The target was Cys-tRNA(Pro)/Cys-tRNA(Cys) deacylase from Gammaproteobacteria.

Target sequence: MTPAIVTAQRAGIVFQVHEYQHDPAAESYGEEAAAALGLDPACVFKTLLVSLSGHKSPLAVAVLPVSHRLSLKAIAKALGAKKADMADPKAAERSSGYVVGGISPLGQKKALPTVIDSSAEALPQINVSAGRRGLEIELAPADLARLTRGIFAPLITE

Starting minibinder sequence: SKALEALLRKELRQINIGALKARGVTEEEFLARFRRREEAGKITTEADMRRELRAFLEEVRKRQ

The predicted pose of the binder on its target:
Amino acid sequence: MTPAIVTAQRAGIVFQVHEYQHDPAAESYGEEAAAALGLDPACVFKTLLVSLSGHKSPLAVAVLPVSHRLSLKAIAKALGAKKADMADPKAAERSSGYVVGGISPLGQKKALPTVIDSSAEALPQINVSAGRRGLEIELAPADLARLTRGIFAPLITE
Amino acid sequence: SKALEALLRKELRQINIGALKARGVTEEEFLARFRRREEAGKITTEADMRRELRAFLEEVRKRQ
């Protein structure tokens, strides 16, 4: 059981865990998950860490559809930070307690400001990593926001 | 349909059972619903089965 699954269980929310066999050579981890599970890519979300300038937290979490790119300006705006950059991968792993490619927004070692792309609000359920590649949690976006104390805001480019 | 039911049972084991029990819902309730819809011809593929499961979970989430 991953920290993400333990967190969801302790919260008493309704969720489902999906497992699939991942291909180590796959280029896009999130799109691989959508294809393997037969899901609309718009309901499969990736989890990225960013570094912040001009904010009390040095890091933040972005949750957005796997088929889109993060707007660094958008997440900085959503959090009232001066600037955001992609976090150093090793710093992301140390902060979250997960390995890059399998970072979950749930059960991270350090609680960070979290922004969920606003497209999630229209979906009854979304999928995020459960803490390793090949393992996904399907849950209501409102439950994810509550458990991460996250906010919804536009995060995607284009 | 024995293959679809076996797959469904595998998927049900991945659901948070504590949340279902807290809402007074059992696996038997869903299995009974699934069988009725399968007998009615509404579930013939794996994709149908997965769609039914998602709809059921959404209904459960709305229960108090």

All structures and binding outcomes described here were computed, and none was measured.

With N16T and R61Y, the binder's predicted association with the target deteriorated sharply. In the starting design, loop residue N16 had hydrogen-bonded to the backbone of target I13 and F15, while R61 in helix 4 lay against target V14 and A140. The variant could not be placed reliably, and either substitution could have been responsible. The starting design remained the parent.

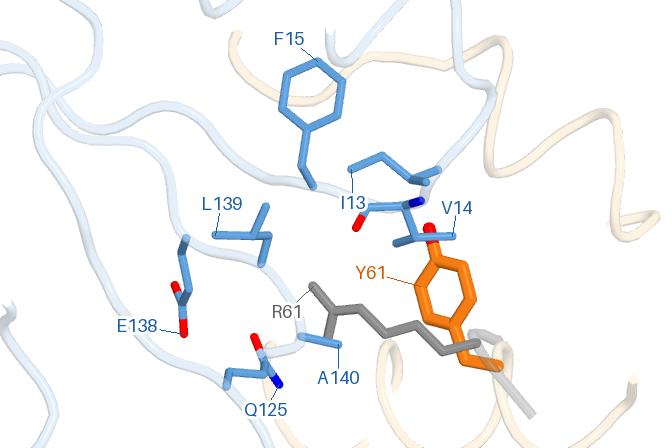
R61Y laid onto the parent's pose near target V14 and A140, with the old side chain gray, the new one orange and target residues blue. In every panel, a dashed line is a polar contact in that particular model; the text follows the consensus of the predictions, so the two can differ.

For predicted binding, Q14T with E39A was beneficial. In helix 1, T14 kept the main-chain hydrogen bond to target V17 and traded packing against that residue for a hydrogen bond to target Q16. Binder position 39, in helix 3, made no consistent contact, so threonine's short, hydroxyl-bearing side chain was the likelier cause. Both substitutions were carried forward.

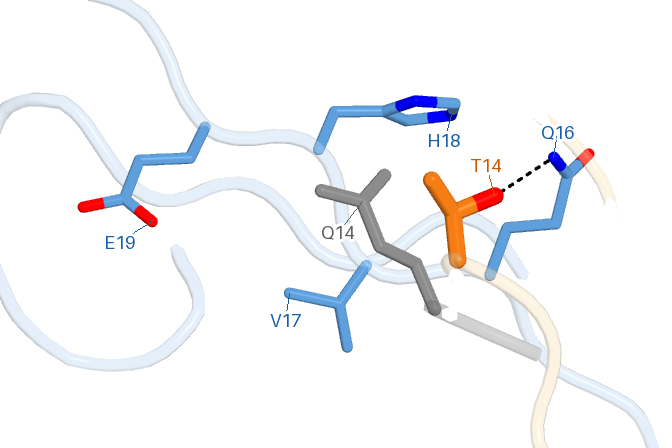
Q14T beside target Q16, V17 and H18.

The modelled effect of E11F and N16L was a large drop in target engagement. E11 in helix 1 had only grazed target Q16, whereas binder N16 had bonded to the target backbone. No reliable pose emerged, but leucine's lack of a hydrogen-bonding side chain offered a plausible explanation.

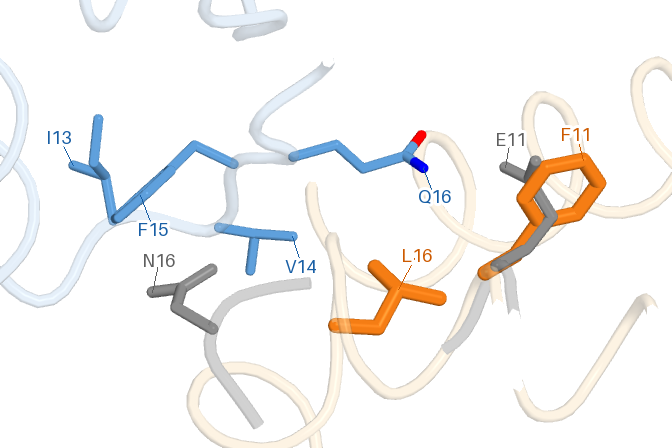
N16L and E11F laid onto the parent's pose along target I13 to Q16.

After T14Q and R33F, the binder was expected to bind more loosely. Q14 regained packing against target V17 but lost threonine's hydrogen bonds, and binder N16 lost its main-chain pairing with target F15. Binder position 33, in helix 3, had no lasting contact either way. This again pointed to threonine at position 14, without isolating it.

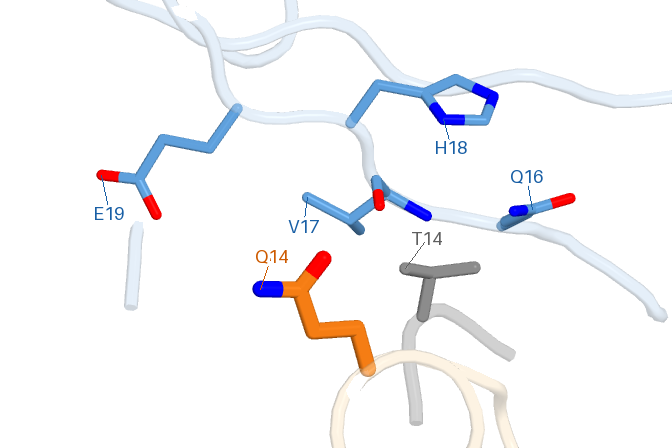
T14Q beside target Q16, V17 and H18.

With I15Q and N16T in the binder's loop, the computed association became much poorer, and the complex had no dependable arrangement. I15 had rested against target Q16, next to the backbone bonds made by binder N16. Threonine may have been too short to replace asparagine, although the loss of isoleucine's nonpolar packing could also have mattered.

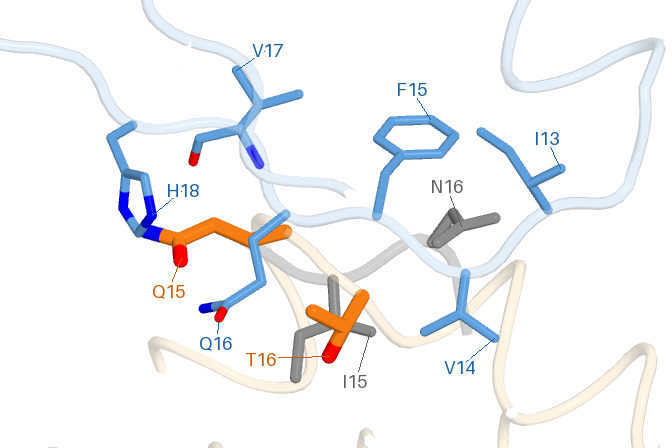
I15Q and N16T laid onto the parent's pose along target I13 to H18.

As far as predicted binding went, I15M with R54G was strongly detrimental. R54 in helix 4 had formed a salt bridge with target E138 and a backbone hydrogen bond to target Q125. Glycine removed the charge and may have loosened the helix. Without a trustworthy pose, it was unclear whether methionine preserved the packing against target Q16.

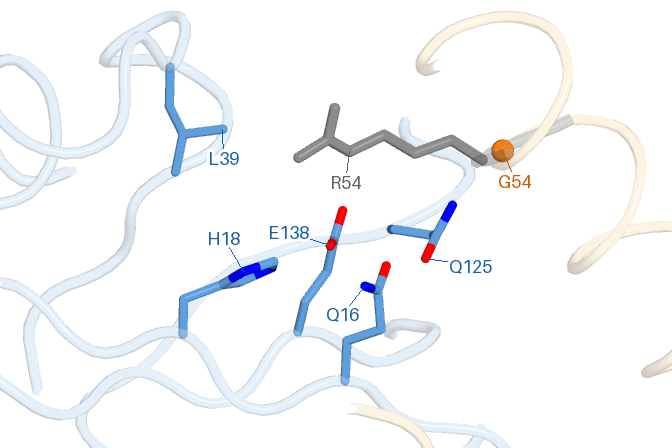
R54G near target Q125 and E138.

N16D and E58Q greatly reduced modelled engagement relative to the parent, leaving the binder's placement uncertain. E58 in helix 4 had only brushed target P124 and Q125, which directed suspicion toward binder position 16. Aspartate resembles asparagine in shape, but its charged side chain cannot donate a hydrogen bond to a backbone carbonyl.

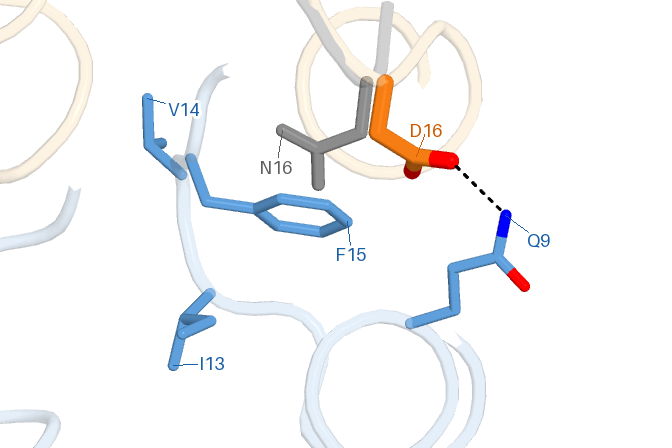
N16D beside target I13, V14 and F15.

After L8F and E58A, the binder was predicted to bind much more tightly, and this design became the parent. The contacts did not explain the gain. Binder position 8, in helix 1, still made no regular contact, A58 merely skimmed target Q125, and packing was lost between binder I15 and target Q16 and between binder L57 and target V14. Better internal packing or alanine's preference for helices may have helped.

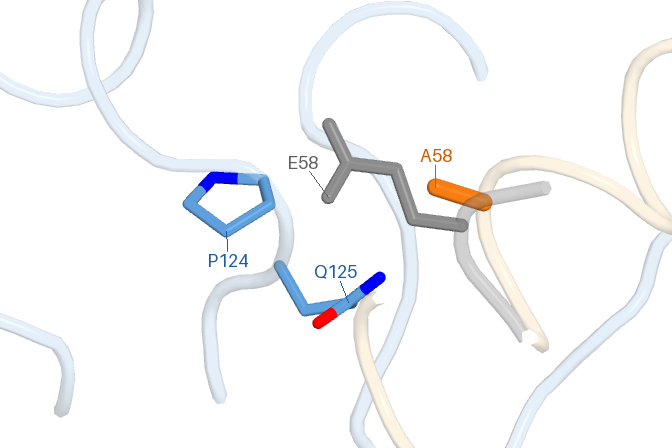
E58A near target P124 and Q125.

With E11L and I15Q, predicted association fell steeply, and no convincing complex was obtained. In this parent, E11 had hydrogen-bonded to target Q16, which a leucine side chain could not do. Binder I15 had only lightly touched target F15 and Q16, but might also have helped to shape the loop.

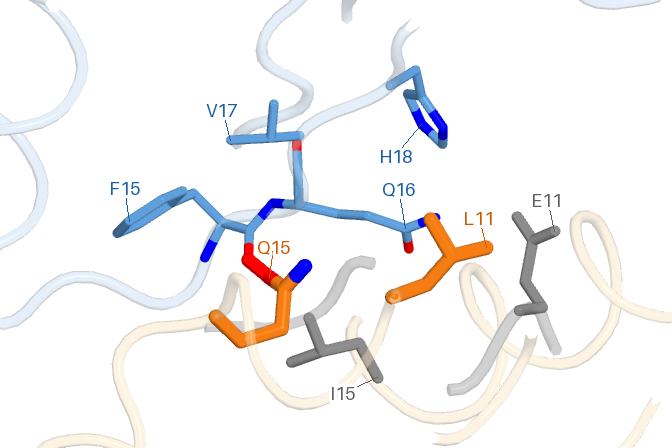
I15Q and E11L near target F15 and Q16.

For computed binding, E11Y with T14R was highly unfavorable. Both original residues had hydrogen-bonded to target Q16, and the threonine had also paired with the backbone of target V17 and leaned on target H18. The larger replacements may have crowded this stretch, though the pose was too uncertain to show it.

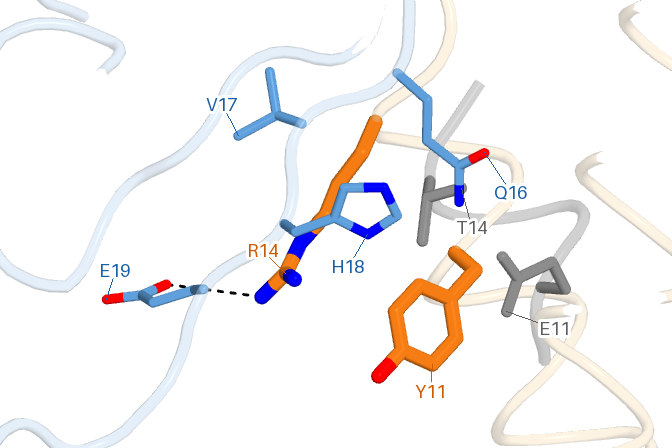
T14R and E11Y near target Q16, V17 and H18.

The predicted effect of R23K and A58E was far weaker engagement, with no settled pose. R23 in helix 2 had bonded to the backbone of target G12 and covered target V14, a combination that the shorter lysine might not have managed. However, A58E also undid part of an earlier improvement, so lysine alone could not be blamed.

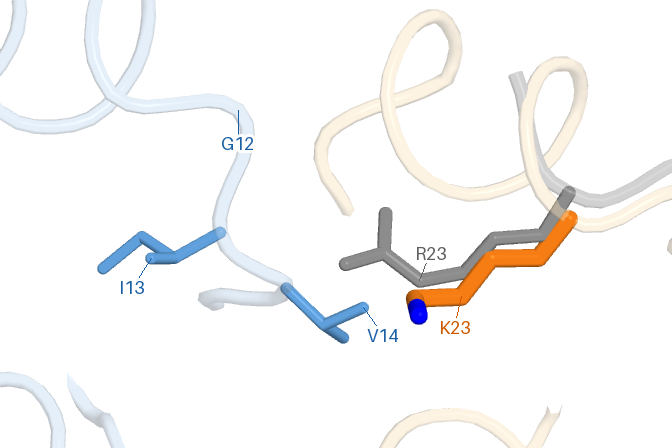
R23K beside target G12, I13 and V14.

After L12M and L53I, the binder was expected to bind more tightly, and both substitutions entered the parent. Binder position 12, in helix 1, remained without a stable contact, and position 53, in helix 4, still only grazed target Q16. Elsewhere, binder I15 gained packing against target Q16, as did binder L20 and L57 against target V14. This suggested an indirect benefit from repacking the helices.

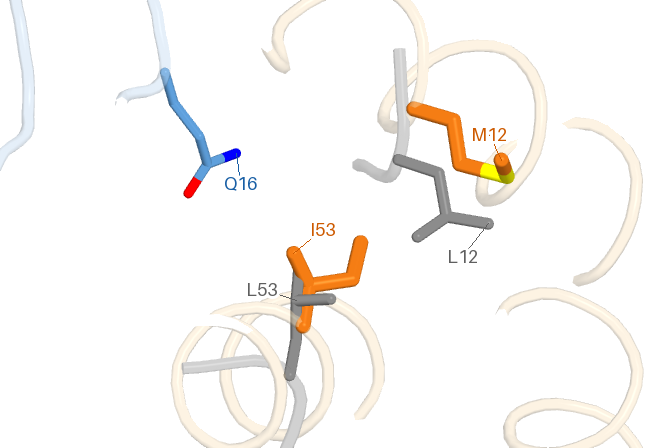
L53I and L12M shown with target Q16.

With R23N and R61Q, modelled association deteriorated. The short N23 lost the bond to target G12 and scarcely reached target V14, which also lost its packing with binder L57. Binder Q61 kept the hydrogen bonds to target V14 and Q125 but no longer packed against the latter. The contacts therefore implicated position 23 more than position 61.

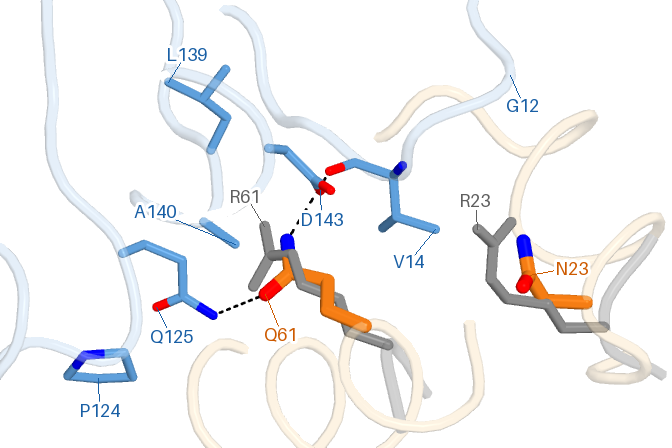
R61Q and R23N near target G12, V14, Q125 and A140.

In terms of predicted binding, N16L with R54K was very damaging and gave no reliable placement. Leucine again removed the amide facing the backbone of target I13 and F15. Lysine retained a positive charge, but whether it could sustain the salt bridge to target E138 remained unknown.

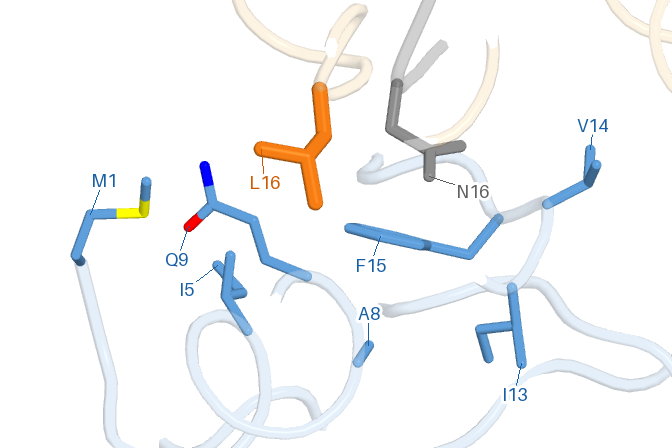
N16L beside target I13, V14 and F15.

T14E and A32E left computed engagement far below that of the parent. Binder E14 kept the main-chain bond to target V17 but lost the bond to target Q16, and binder L57 stopped packing against that glutamine. Binder position 32, in helix 3, had no persistent contact, so a poor fit of the longer, charged side chain at position 14 seemed the simpler explanation.

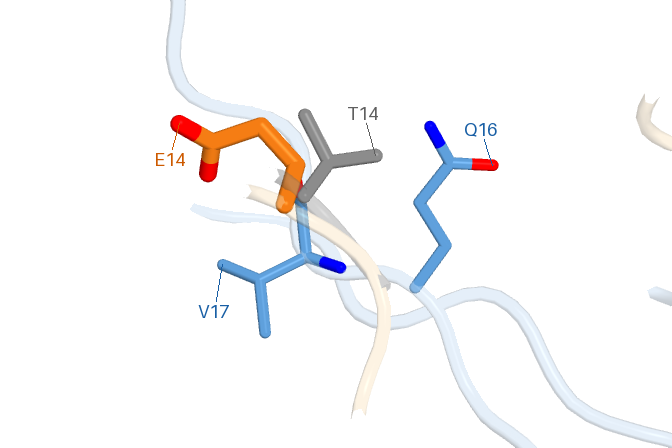
T14E beside target Q16 and V17.

After T14H and R61S, the binder was predicted to bind much more loosely. Histidine lay against target V17 without bonding to target Q16, and serine retained only arginine's packing against target V14. Binder N16 also lost a hydrogen bond to the backbone of target F15. New packing between binder A19 and target I13 apparently did not compensate.

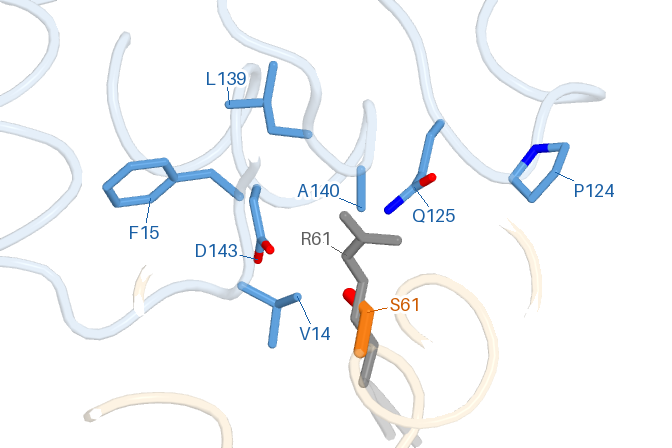
R61S near target V14, Q125 and A140.

With R54N and R61K, modelled association worsened greatly, and the pose was unresolved. Asparagine removed the charge that had paired with target E138. Lysine stayed positive but lacked arginine's broad guanidinium group, which may have helped to span target Q125 and the backbone of target V14.

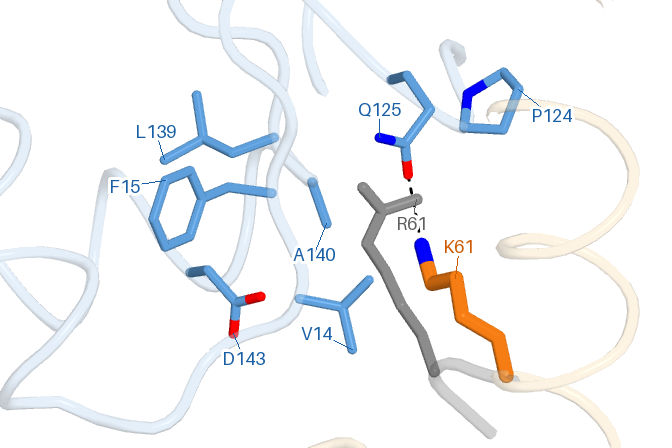
R61K near target V14, Q125 and A140.

For predicted binding, R23P with R61H was severely detrimental. Both arginines had packed against target V14 and bonded to the target backbone. Proline may have distorted helix 2, and histidine may have lacked the necessary reach, but no dependable pose was available to confirm either idea.

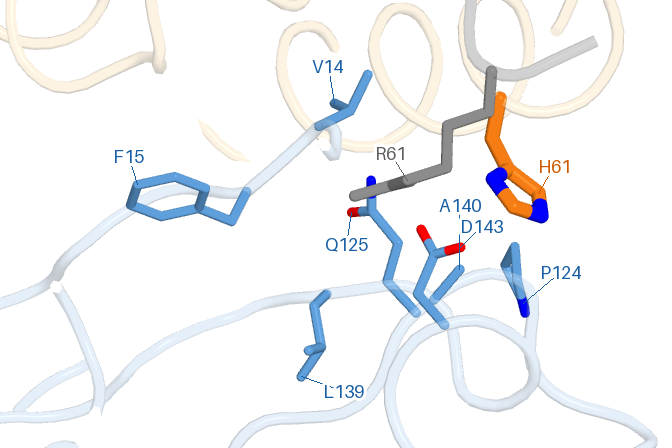
R61H near target V14, Q125 and A140.

The computed effect of A19L and R23A was a large loss of engagement, without a credible placement. Both helix 2 residues had contacted target V14. Alanine at position 23 could not supply the side-chain bond to target G12, while leucine may have been too bulky for position 19.

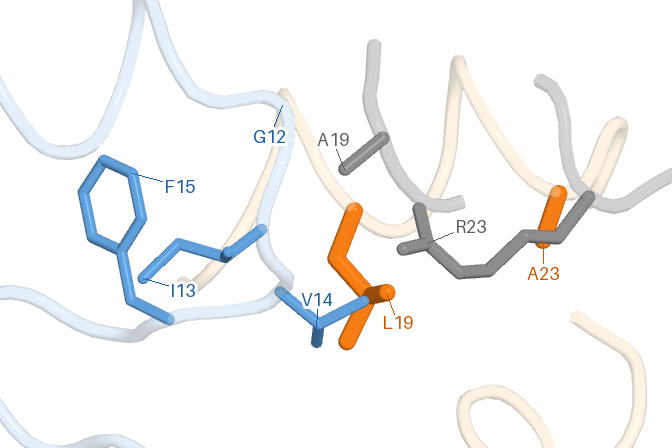
A19L and R23A laid onto the parent's pose along target G12 to F15.

The best design overall carried L8F, L12M, Q14T, E39A, L53I and E58A. It was predicted to bind far better than the starting design, and its interface was modelled with confidence.

Final sequence: SKALEALFRKEMRTINIGALKARGVTEEEFLARFRRREAAGKITTEADMRREIRAFLAEVRKRQ

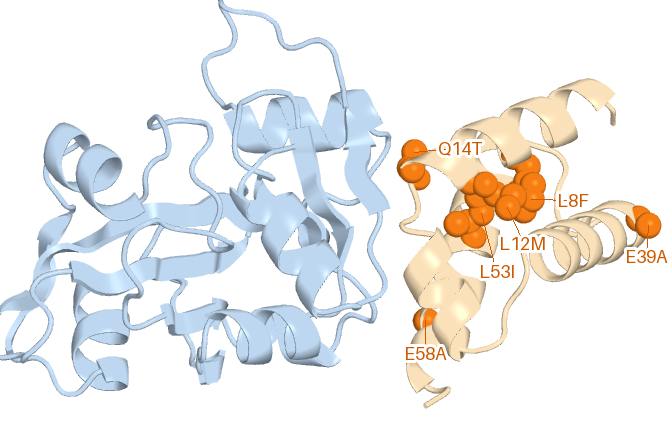
The whole final complex, with the target pale blue, the binder pale orange and side chains that differ from the start as orange spheres.

The predictions favored a binder that hydrogen-bonded along the target backbone from G12 to V17 and surrounded target V14. On the binder, that meant an asparagine amide at position 16 and a small hydroxyl-bearing threonine at position 14, which joined E11 in bonding to target Q16. Nonpolar packing against target V14 and Q16 came from binder I15, A19, L20 and L57. Long arginine side chains completed the interface: R23 reached target G12, R54 paired with target E138, and R61 spanned target V14, Q125 and A140.

Because substitutions always came in pairs, these individual preferences remained inferences. The predictions disfavored every design that replaced binder E11, I15, N16 or an interface arginine, or that put a larger residue in place of T14. They favored preserving those residues and making mostly nonpolar substitutions at the edge of the interface or away from it.